Changing an antibody Fv against a Nostoc calcium-binding protein

Our target is a calcium-binding protein from an unclassified Nostoc, possibly just one domain of it: MNQPDILTDYQIGEDDLAFQKQQLGIDIFNFQKGNSGNLAGNSNVLVLLDSFPNAAAAAKAIADNNAITSDRGLFVYFNTTLGFSRVVFSQDLSDGGAISVLGNLTNQTDPANLALFSSGDFTLT

Our starting antibody Fv, numbered sequentially along each chain, is: VH: EVKLVESGGGLVQPGGSRKLSCAASGFTFSDFHMAWVRQAPGKGPEWVAFINLVNGVTYYADTVTGRFTISRENAKNTLYLEMSSLRSEDTAMYYCARVYDDEGDDLIMDYWGQGTSVTVSS VL: DVVMTQTPLSLPVSLGDQASISCRSSQSYVSSNGNTVVHWYLQKPGQSPKLLIYKVSNRASGVPDRFSGSGSGTDFTLKISRVEAEDLGVYFCSQQDLVKATFGGGTKLEIK

Here is the predicted structure of the unmutated complex.
Amino acid sequence: MNQPDILTDYQIGEDDLAFQKQQLGIDIFNFQKGNSGNLAGNSNVLVLLDSFPNAAAAAKAIADNNAITSDRGLFVYFNTTLGFSRVVFSQDLSDGGAISVLGNLTNQTDPANLALFSSGDFTLT
Amino acid sequence: EVKLVESGGGLVQPGGSRKLSCAASGFTFSDFHMAWVRQAPGKGPEWVAFINLVNGVTYYADTVTGRFTISRENAKNTLYLEMSSLRSEDTAMYYCARVYDDEGDDLIMDYWGQGTSVTVSS
Amino acid sequence: DVVMTQTPLSLPVSLGDQASISCRSSQSYVSSNGNTVVHWYLQKPGQSPKLLIYKVSNRASGVPDRFSGSGSGTDFTLKISRVEAEDLGVYFCSQQDLVKATFGGGTKLEIK
């Protein structure tokens, strides 16, 4: 059994989320933030400003957006079922590839705060 | 050692109220969702209520909605169930359960307490 | 509403026998991770339920390998290859749909 990492005190804009290149298979992050239907291009770190009941619904919304061409990447969404934001890894963002929830941001209980994310919140090591 | 200890049960008249407590130890309480599950004599368990790890989001079985309230005090490692407007069909052993979040959306009630008995009878 | 139906209700065995318990859900459920979230619990006499098998076929920590789970869709099976005295009690299956758990009525494993 593997529980996602739990971050109880993440401060958007002040802290960063660190990921290993070899674990994700990603050499460089390209960031976008917006409503899932308004995103486009090949960015591989997506912060979704719309909310979803689970990770699969968020992943489907990304995949249903034909303007998104990304493959492996991360997305952040607010989970309406559990009441906090989550960080998810996708094997293929544009085609709805397999997903894995990497982290629960349990202090991020207001979906409006997702608008505060920027590229500085994500670090590859 | 994960340990969950319920208390506060007993005999209650129909229409009465009770508040159950569950004391948690042996794990970081604030890292886990929690649930209440009840079991009437000779029957299978019935899920009653769920609360997320930060005391913000709750869900209830239809059989108890509007009558029961789940809450938690993470600073005290304690889960609560406030029960009101009790009926004879609420008679059961009440268990608190730790809810493990496996892989993000696969929830498992992996540890249960010993239970506290609530009997609703005139 | 999901209903979990267990058969048999009572399963008398001799020690050393193989035992097989069935569980059928009225509706299939697959999580966002693509997993079937069906669990098995053992409640020994005078005790609370304890997790035995999670997500169809995975043994919980400390559960002997004589226990195995299988199934898909709506049909699930728990097998015990050689019943021991410590295995006696009531077995419950459960389908966990996110926060909502639905349990079967139980199968009592008892000595002939």

All the structures and binding outcomes here are computed predictions, not measurements.

We begin with H:D101H, where H: marks the heavy chain, L: the light, and target residues take no prefix. In CDR-H3, H:Asp101 forms a salt bridge with Arg86 and a hydrogen bond with Asn104. The variant is predicted to bind less strongly than our baseline, the best design so far. The model cannot place it reliably, but losing the negative charge beside an arginine is a plausible cause.

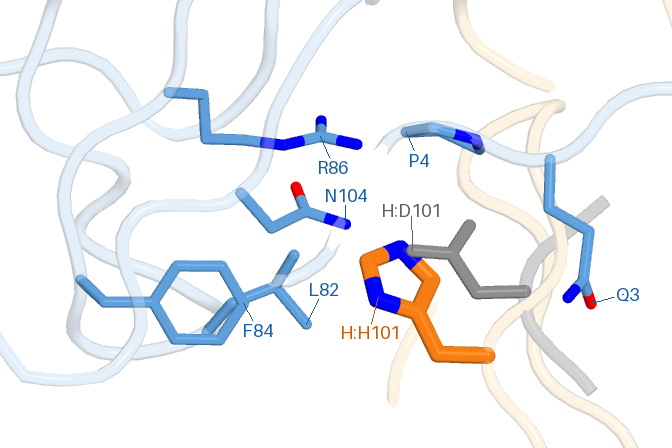
H:D101H near Arg86 and Asn104, with the old side chain gray, the new one orange and target residues blue. These views use one predicted model apiece and draw its polar contacts as dashes; the text goes by what most predictions agree on, which may be fewer bonds.

Next comes H:V54L in CDR-H2, where the valine rests against Thr106. In this model, the change leaves the binder no better or worse at binding. Leucine keeps that contact, suggesting room for a larger hydrophobic group. We keep valine.

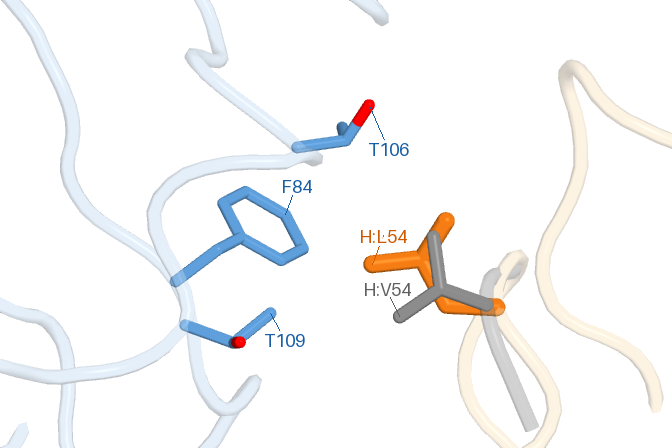
H:V54L with Phe84, Thr106 and Thr109.

Two positions along, we try H:G56T, replacing a glycine with no lasting target contact. Against the baseline, the computed outcome is strongly positive for binding. Threonine reaches Thr109, and H:Tyr59 gains a hydrogen bond to the Thr80 backbone, although H:Leu53 loses touch with Ile6. The added side chain may fill empty space and steady the loop. This becomes our baseline.

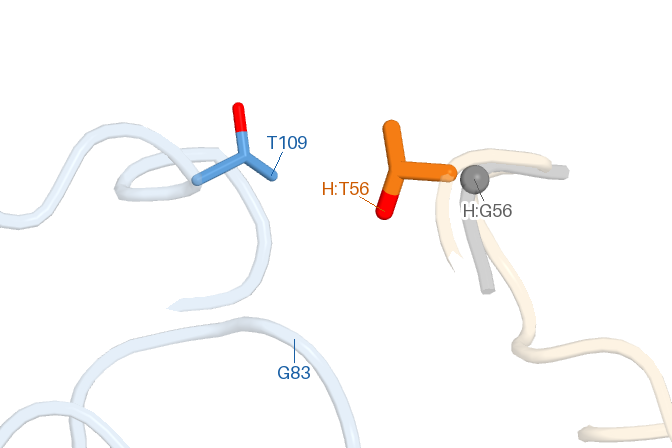
H:G56T with Gly83 and Thr109.

Now take H:G104T, at a CDR-H3 glycine whose backbone hydrogen-bonds to Arg86. The predicted effect on binding is neutral. Threonine only grazes Ile99, and the loop trades contacts: H:Glu103 gains a backbone bond with Val101, while H:Asp101 loses its bond to Asn104. Gains and losses seem to cancel, and glycine stays.

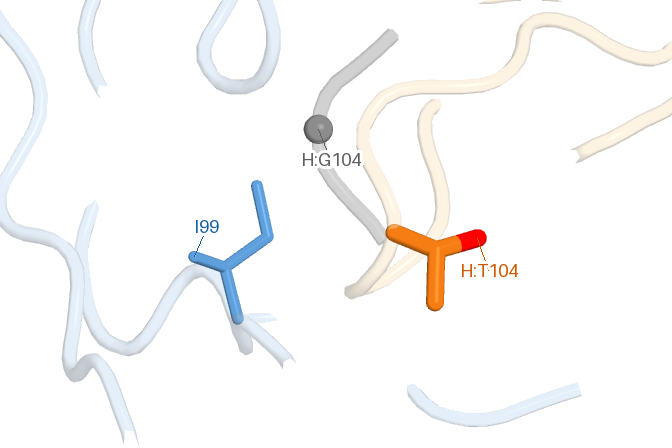
H:G104T near Ile99, with the old binder laid onto the new pose.

With H:F50P, we replace a CDR-H2 phenylalanine that only brushes Leu82. After this change, the binder is expected to hold the target far more loosely, and no dependable pose emerges. So light a contact hardly explains that. Proline restricts the backbone and lacks an amide hydrogen, so it may disrupt the loop's support.

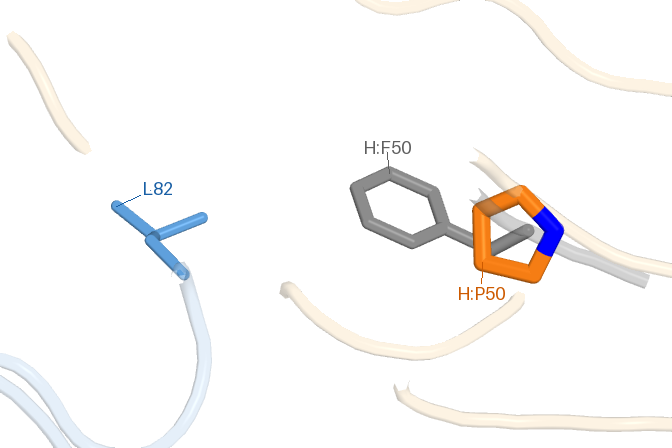
H:F50P beside Leu82.

We return to the valine against Thr106 with H:V54T. The model says binding should weaken. Threonine has nearly the same shape and still touches Thr106, but swaps a methyl for a hydroxyl. Since leucine was tolerated, hydrophobic character probably matters more here than exact size.

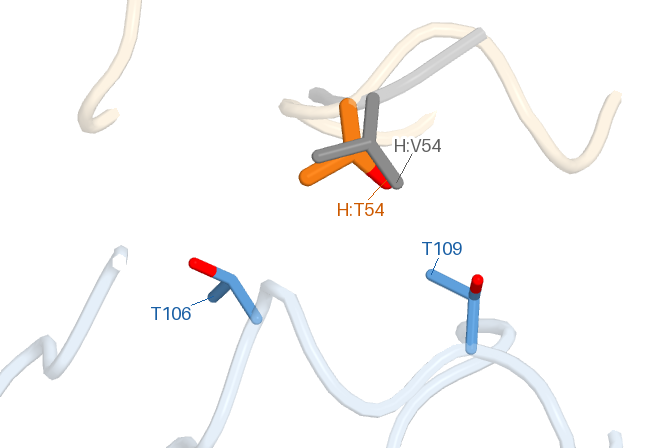
H:V54T with Thr106 and Thr109.

Next door, H:L53Q replaces a leucine lying against Phe84 and Thr106. This variant is predicted to bind much less strongly than the baseline. Glutamine keeps the Phe84 contact but loses Thr106. A polar amide is probably a poor match for this largely nonpolar surface, so leucine stays.

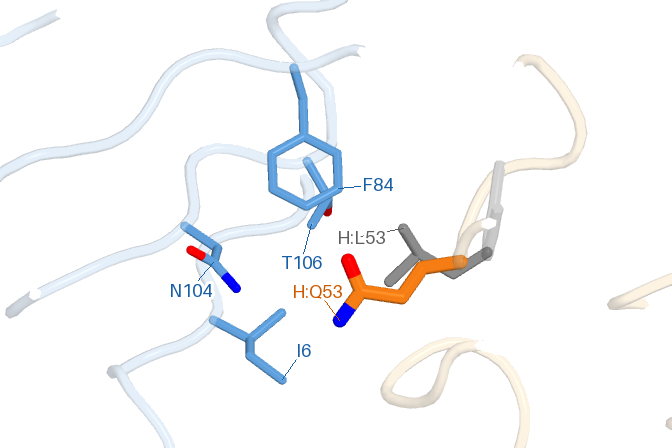
H:L53Q among Ile6, Phe84, Asn104 and Thr106.

Let us cross to CDR-L1 for L:S31R, at a serine with no persistent target contact. In this model, the change leaves the binder far better at binding. Yet arginine makes no persistent contact either. Elsewhere, H:Asp31 and H:Phe32 engage Gln3 and H:Phe50 settles against Leu82, while H:Asp102 and H:Gly104 lose contacts. The effect looks indirect, perhaps through reshaping the nearby acidic CDR-H3, though the contacts cannot establish that. We carry the arginine forward.

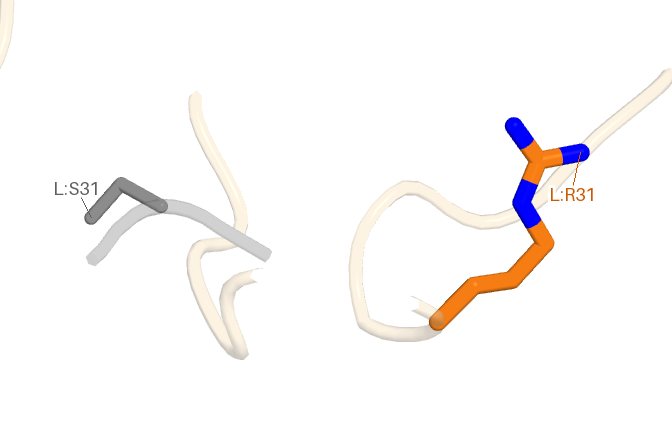
L:S31R with the old binder laid onto the new pose, and no target residue near enough to draw.

In CDR-L3, L:L98P replaces a leucine that leans on Asn54. The computed outcome is negative for binding. Proline leaves Asn54 and just skims Thr81. CDR-L1 picks up contacts with Asn54 and Ala56, but H:Phe50 loses Leu82 and H:Asp105 loses its bond to the Ala56 backbone. Leucine's reach may help seat these neighbors.

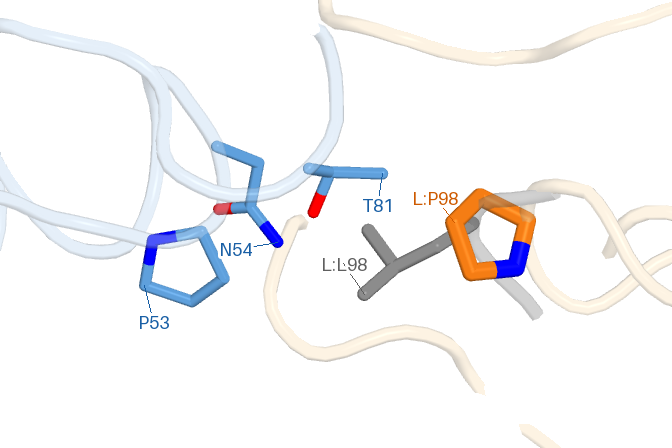
L:L98P with Pro53, Asn54 and Thr81.

At that same leucine against Asn54, we try L:L98T. The predicted effect on binding is a large reduction. Threonine touches Thr81 instead, and CDR-H3 loses hydrogen bonds to Asn104 and Val101. Like proline, it may be too short to do leucine's job.

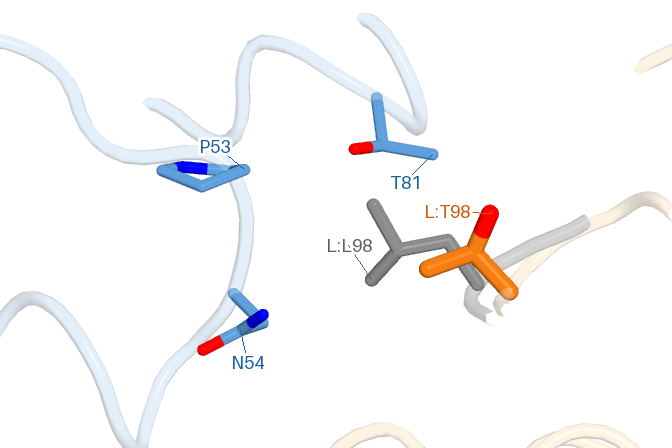
L:L98T with Pro53, Asn54 and Thr81.

Our next step is H:Y100H in CDR-H3. The tyrosine lies along Met1, Asn2 and Gln3, hydrogen-bonding to the backbone of each. After the change, the binder is expected to hold on about as tightly as the baseline. Histidine still touches Met1 and Gln3 and bonds to the Asn2 backbone, so a smaller polar ring seems adequate in this setting. We keep tyrosine.

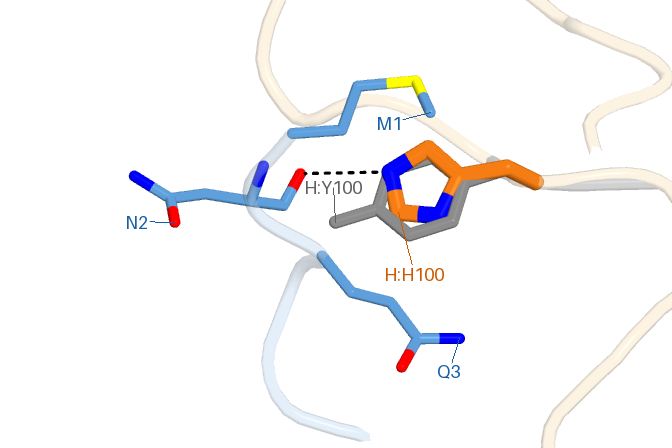
H:Y100H along Met1, Asn2 and Gln3.

Consider H:N52F, at a CDR-H2 asparagine that hydrogen-bonds to the Leu82 backbone. Here the modelled binding should weaken sharply. Phenylalanine meets Ile6, Leu82 and Phe84, but the binder shifts, and CDR-H1 gives up contacts with Ile6, Gln3 and Leu82. The ring cannot supply asparagine's hydrogen bond, and its bulk probably displaces the surrounding fit.

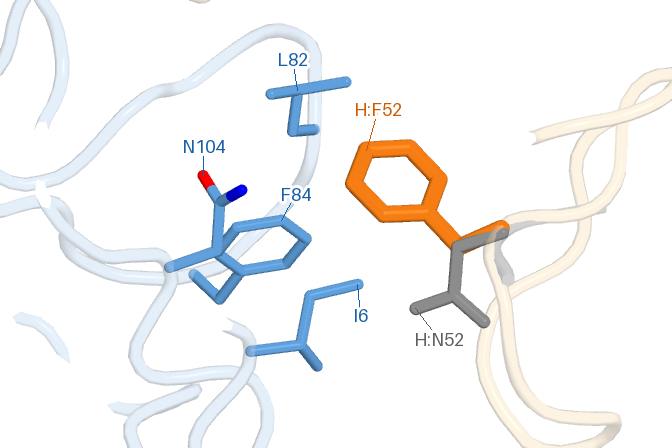
H:N52F among Ile6, Leu82 and Phe84, with the old binder laid onto the new pose.

With L:L98N, we revisit the leucine on Asn54. The variant is predicted to bind far less strongly than the baseline. Asparagine touches Thr81 and even hydrogen-bonds to it. All three replacements abandon Asn54 for Thr81, which suggests that leucine's nonpolar shape is worth more than an added polar contact.

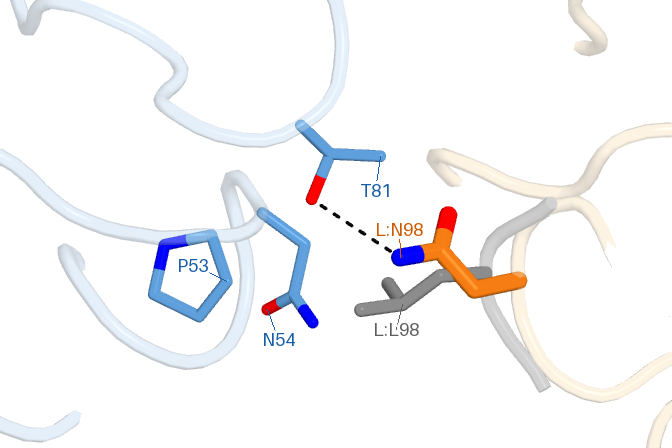
L:L98N with Pro53, Asn54 and Thr81.

Back in CDR-H3, we make H:E103D. The glutamate pairs backbone to backbone with Asn2 and Val101, rests against Asn2 and hydrogen-bonds to Ser100. In this model, the change leaves the binder better at binding. Aspartate keeps the backbone bonds and the Asn2 contact, drops Ser100 and adds Pro4. The same charge on a shorter side chain may fit more snugly. This is our new baseline.

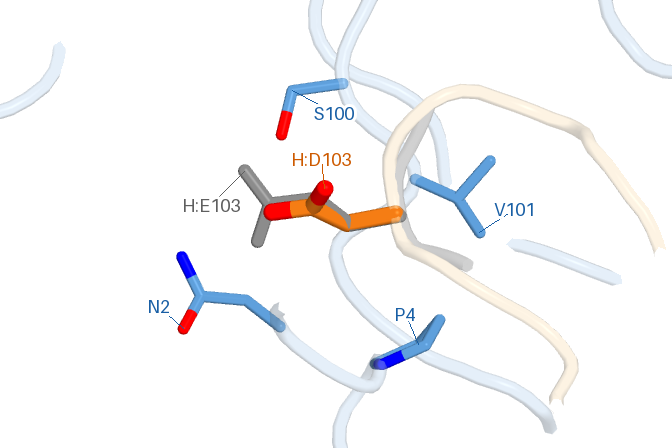
H:E103D with Asn2, Pro4, Ser100 and Val101.

On this baseline we repeat H:Y100H, with tyrosine still touching and bonding to Met1, Asn2 and Gln3. The computed outcome is now negative for binding. Histidine touches only Met1 and Asn2, without those hydrogen bonds. Apparently its ability to stand in for tyrosine depends on the rest of the loop, so a neutral change need not stay neutral.

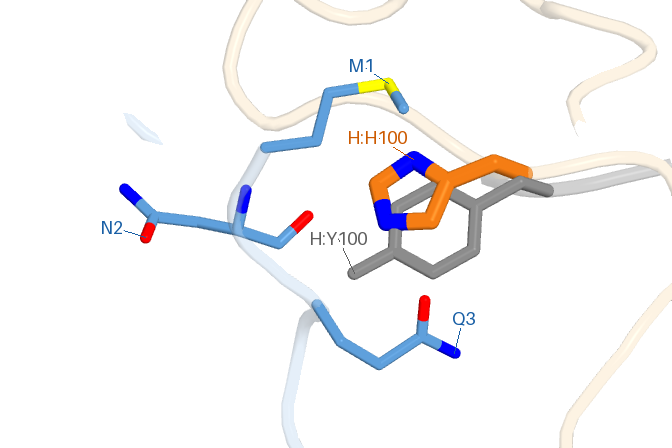
H:Y100H, on the H:E103D baseline, along Met1, Asn2 and Gln3.

Now H:N52S replaces the asparagine bonded to the Leu82 backbone. The predicted effect on binding is a large reduction. Serine keeps that bond and also rests against Leu82, so the contacts do not explain the loss. With a larger and a smaller residue both faring badly, asparagine's particular geometry may be what holds this loop in shape.

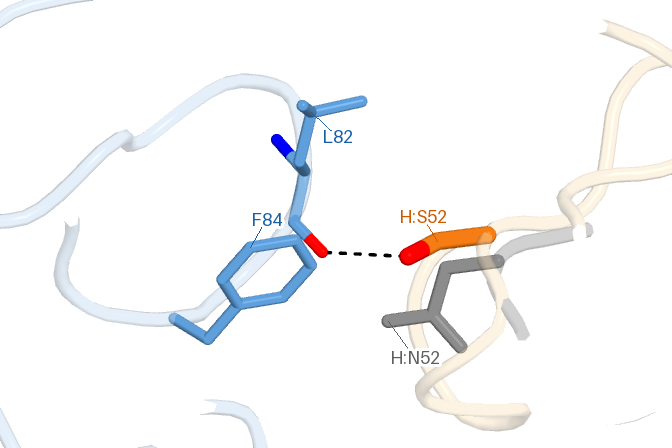
H:N52S beside Leu82 and Phe84.

We turn to H:D105M in CDR-H3. This aspartate touches Asn54 and Ala55, hydrogen-bonds to the backbones of Ala55 and Ala56, and forms a salt bridge with Arg86. After the change, the binder is expected to hold on far more loosely. Methionine offers only a backbone bond to Asn54 and contact with Ile99, and the loop also loses bonds to Asn2, Gln3 and Asn104. The carboxylate probably anchors the loop between Arg86 and the target's helix.

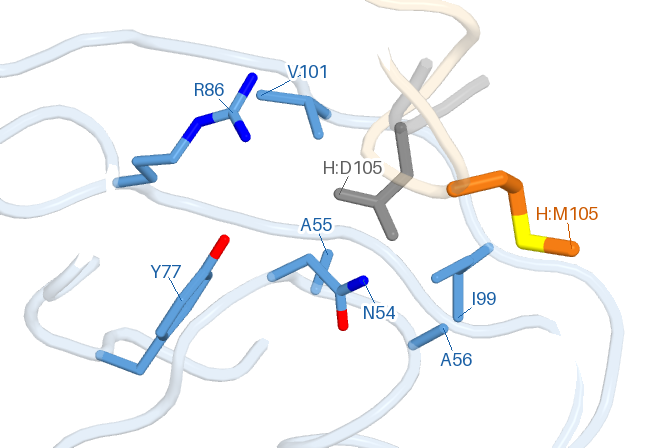
H:D105M among Asn54, Ala55, Ala56, Arg86 and Ile99.

That leaves our best design carrying H:G56T, L:S31R and H:E103D, with a confidently modelled interface and predicted binding far better than at the start.

Its sequence is: VH: EVKLVESGGGLVQPGGSRKLSCAASGFTFSDFHMAWVRQAPGKGPEWVAFINLVNTVTYYADTVTGRFTISRENAKNTLYLEMSSLRSEDTAMYYCARVYDDDGDDLIMDYWGQGTSVTVSS VL: DVVMTQTPLSLPVSLGDQASISCRSSQSYVRSNGNTVVHWYLQKPGQSPKLLIYKVSNRASGVPDRFSGSGSGTDFTLKISRVEAEDLGVYFCSQQDLVKATFGGGTKLEIK

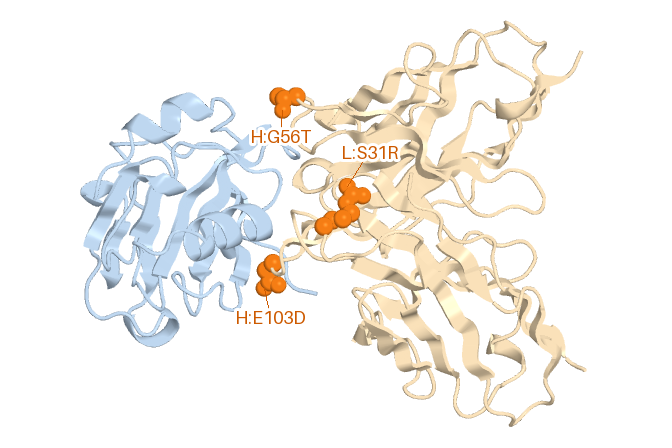
The final complex, with the target pale blue, the binder pale orange and the changed side chains as orange spheres.

So what does this target want? The predictions favor an acidic CDR-H3, with H:Asp101 and H:Asp105 meeting Arg86, and the short H:Asp103 beside Asn2 and Pro4. They favor H:Tyr100 along the target's first three residues. Around Leu82, Phe84 and Thr106, they favor H:Phe50, the amide of H:Asn52, the hydrophobic H:Leu53, and valine or leucine at H:54. L:Leu98 suits Asn54. H:Thr56 and L:Arg31 are favored too, though neither holds a steady target contact in the final model.

The predictions argue against removing the charges facing Arg86, making H:53, H:54 or L:98 polar, resizing H:52, or putting proline at H:50 or L:98. On this surface, they seldom reward a new contact that comes at the cost of the existing fit.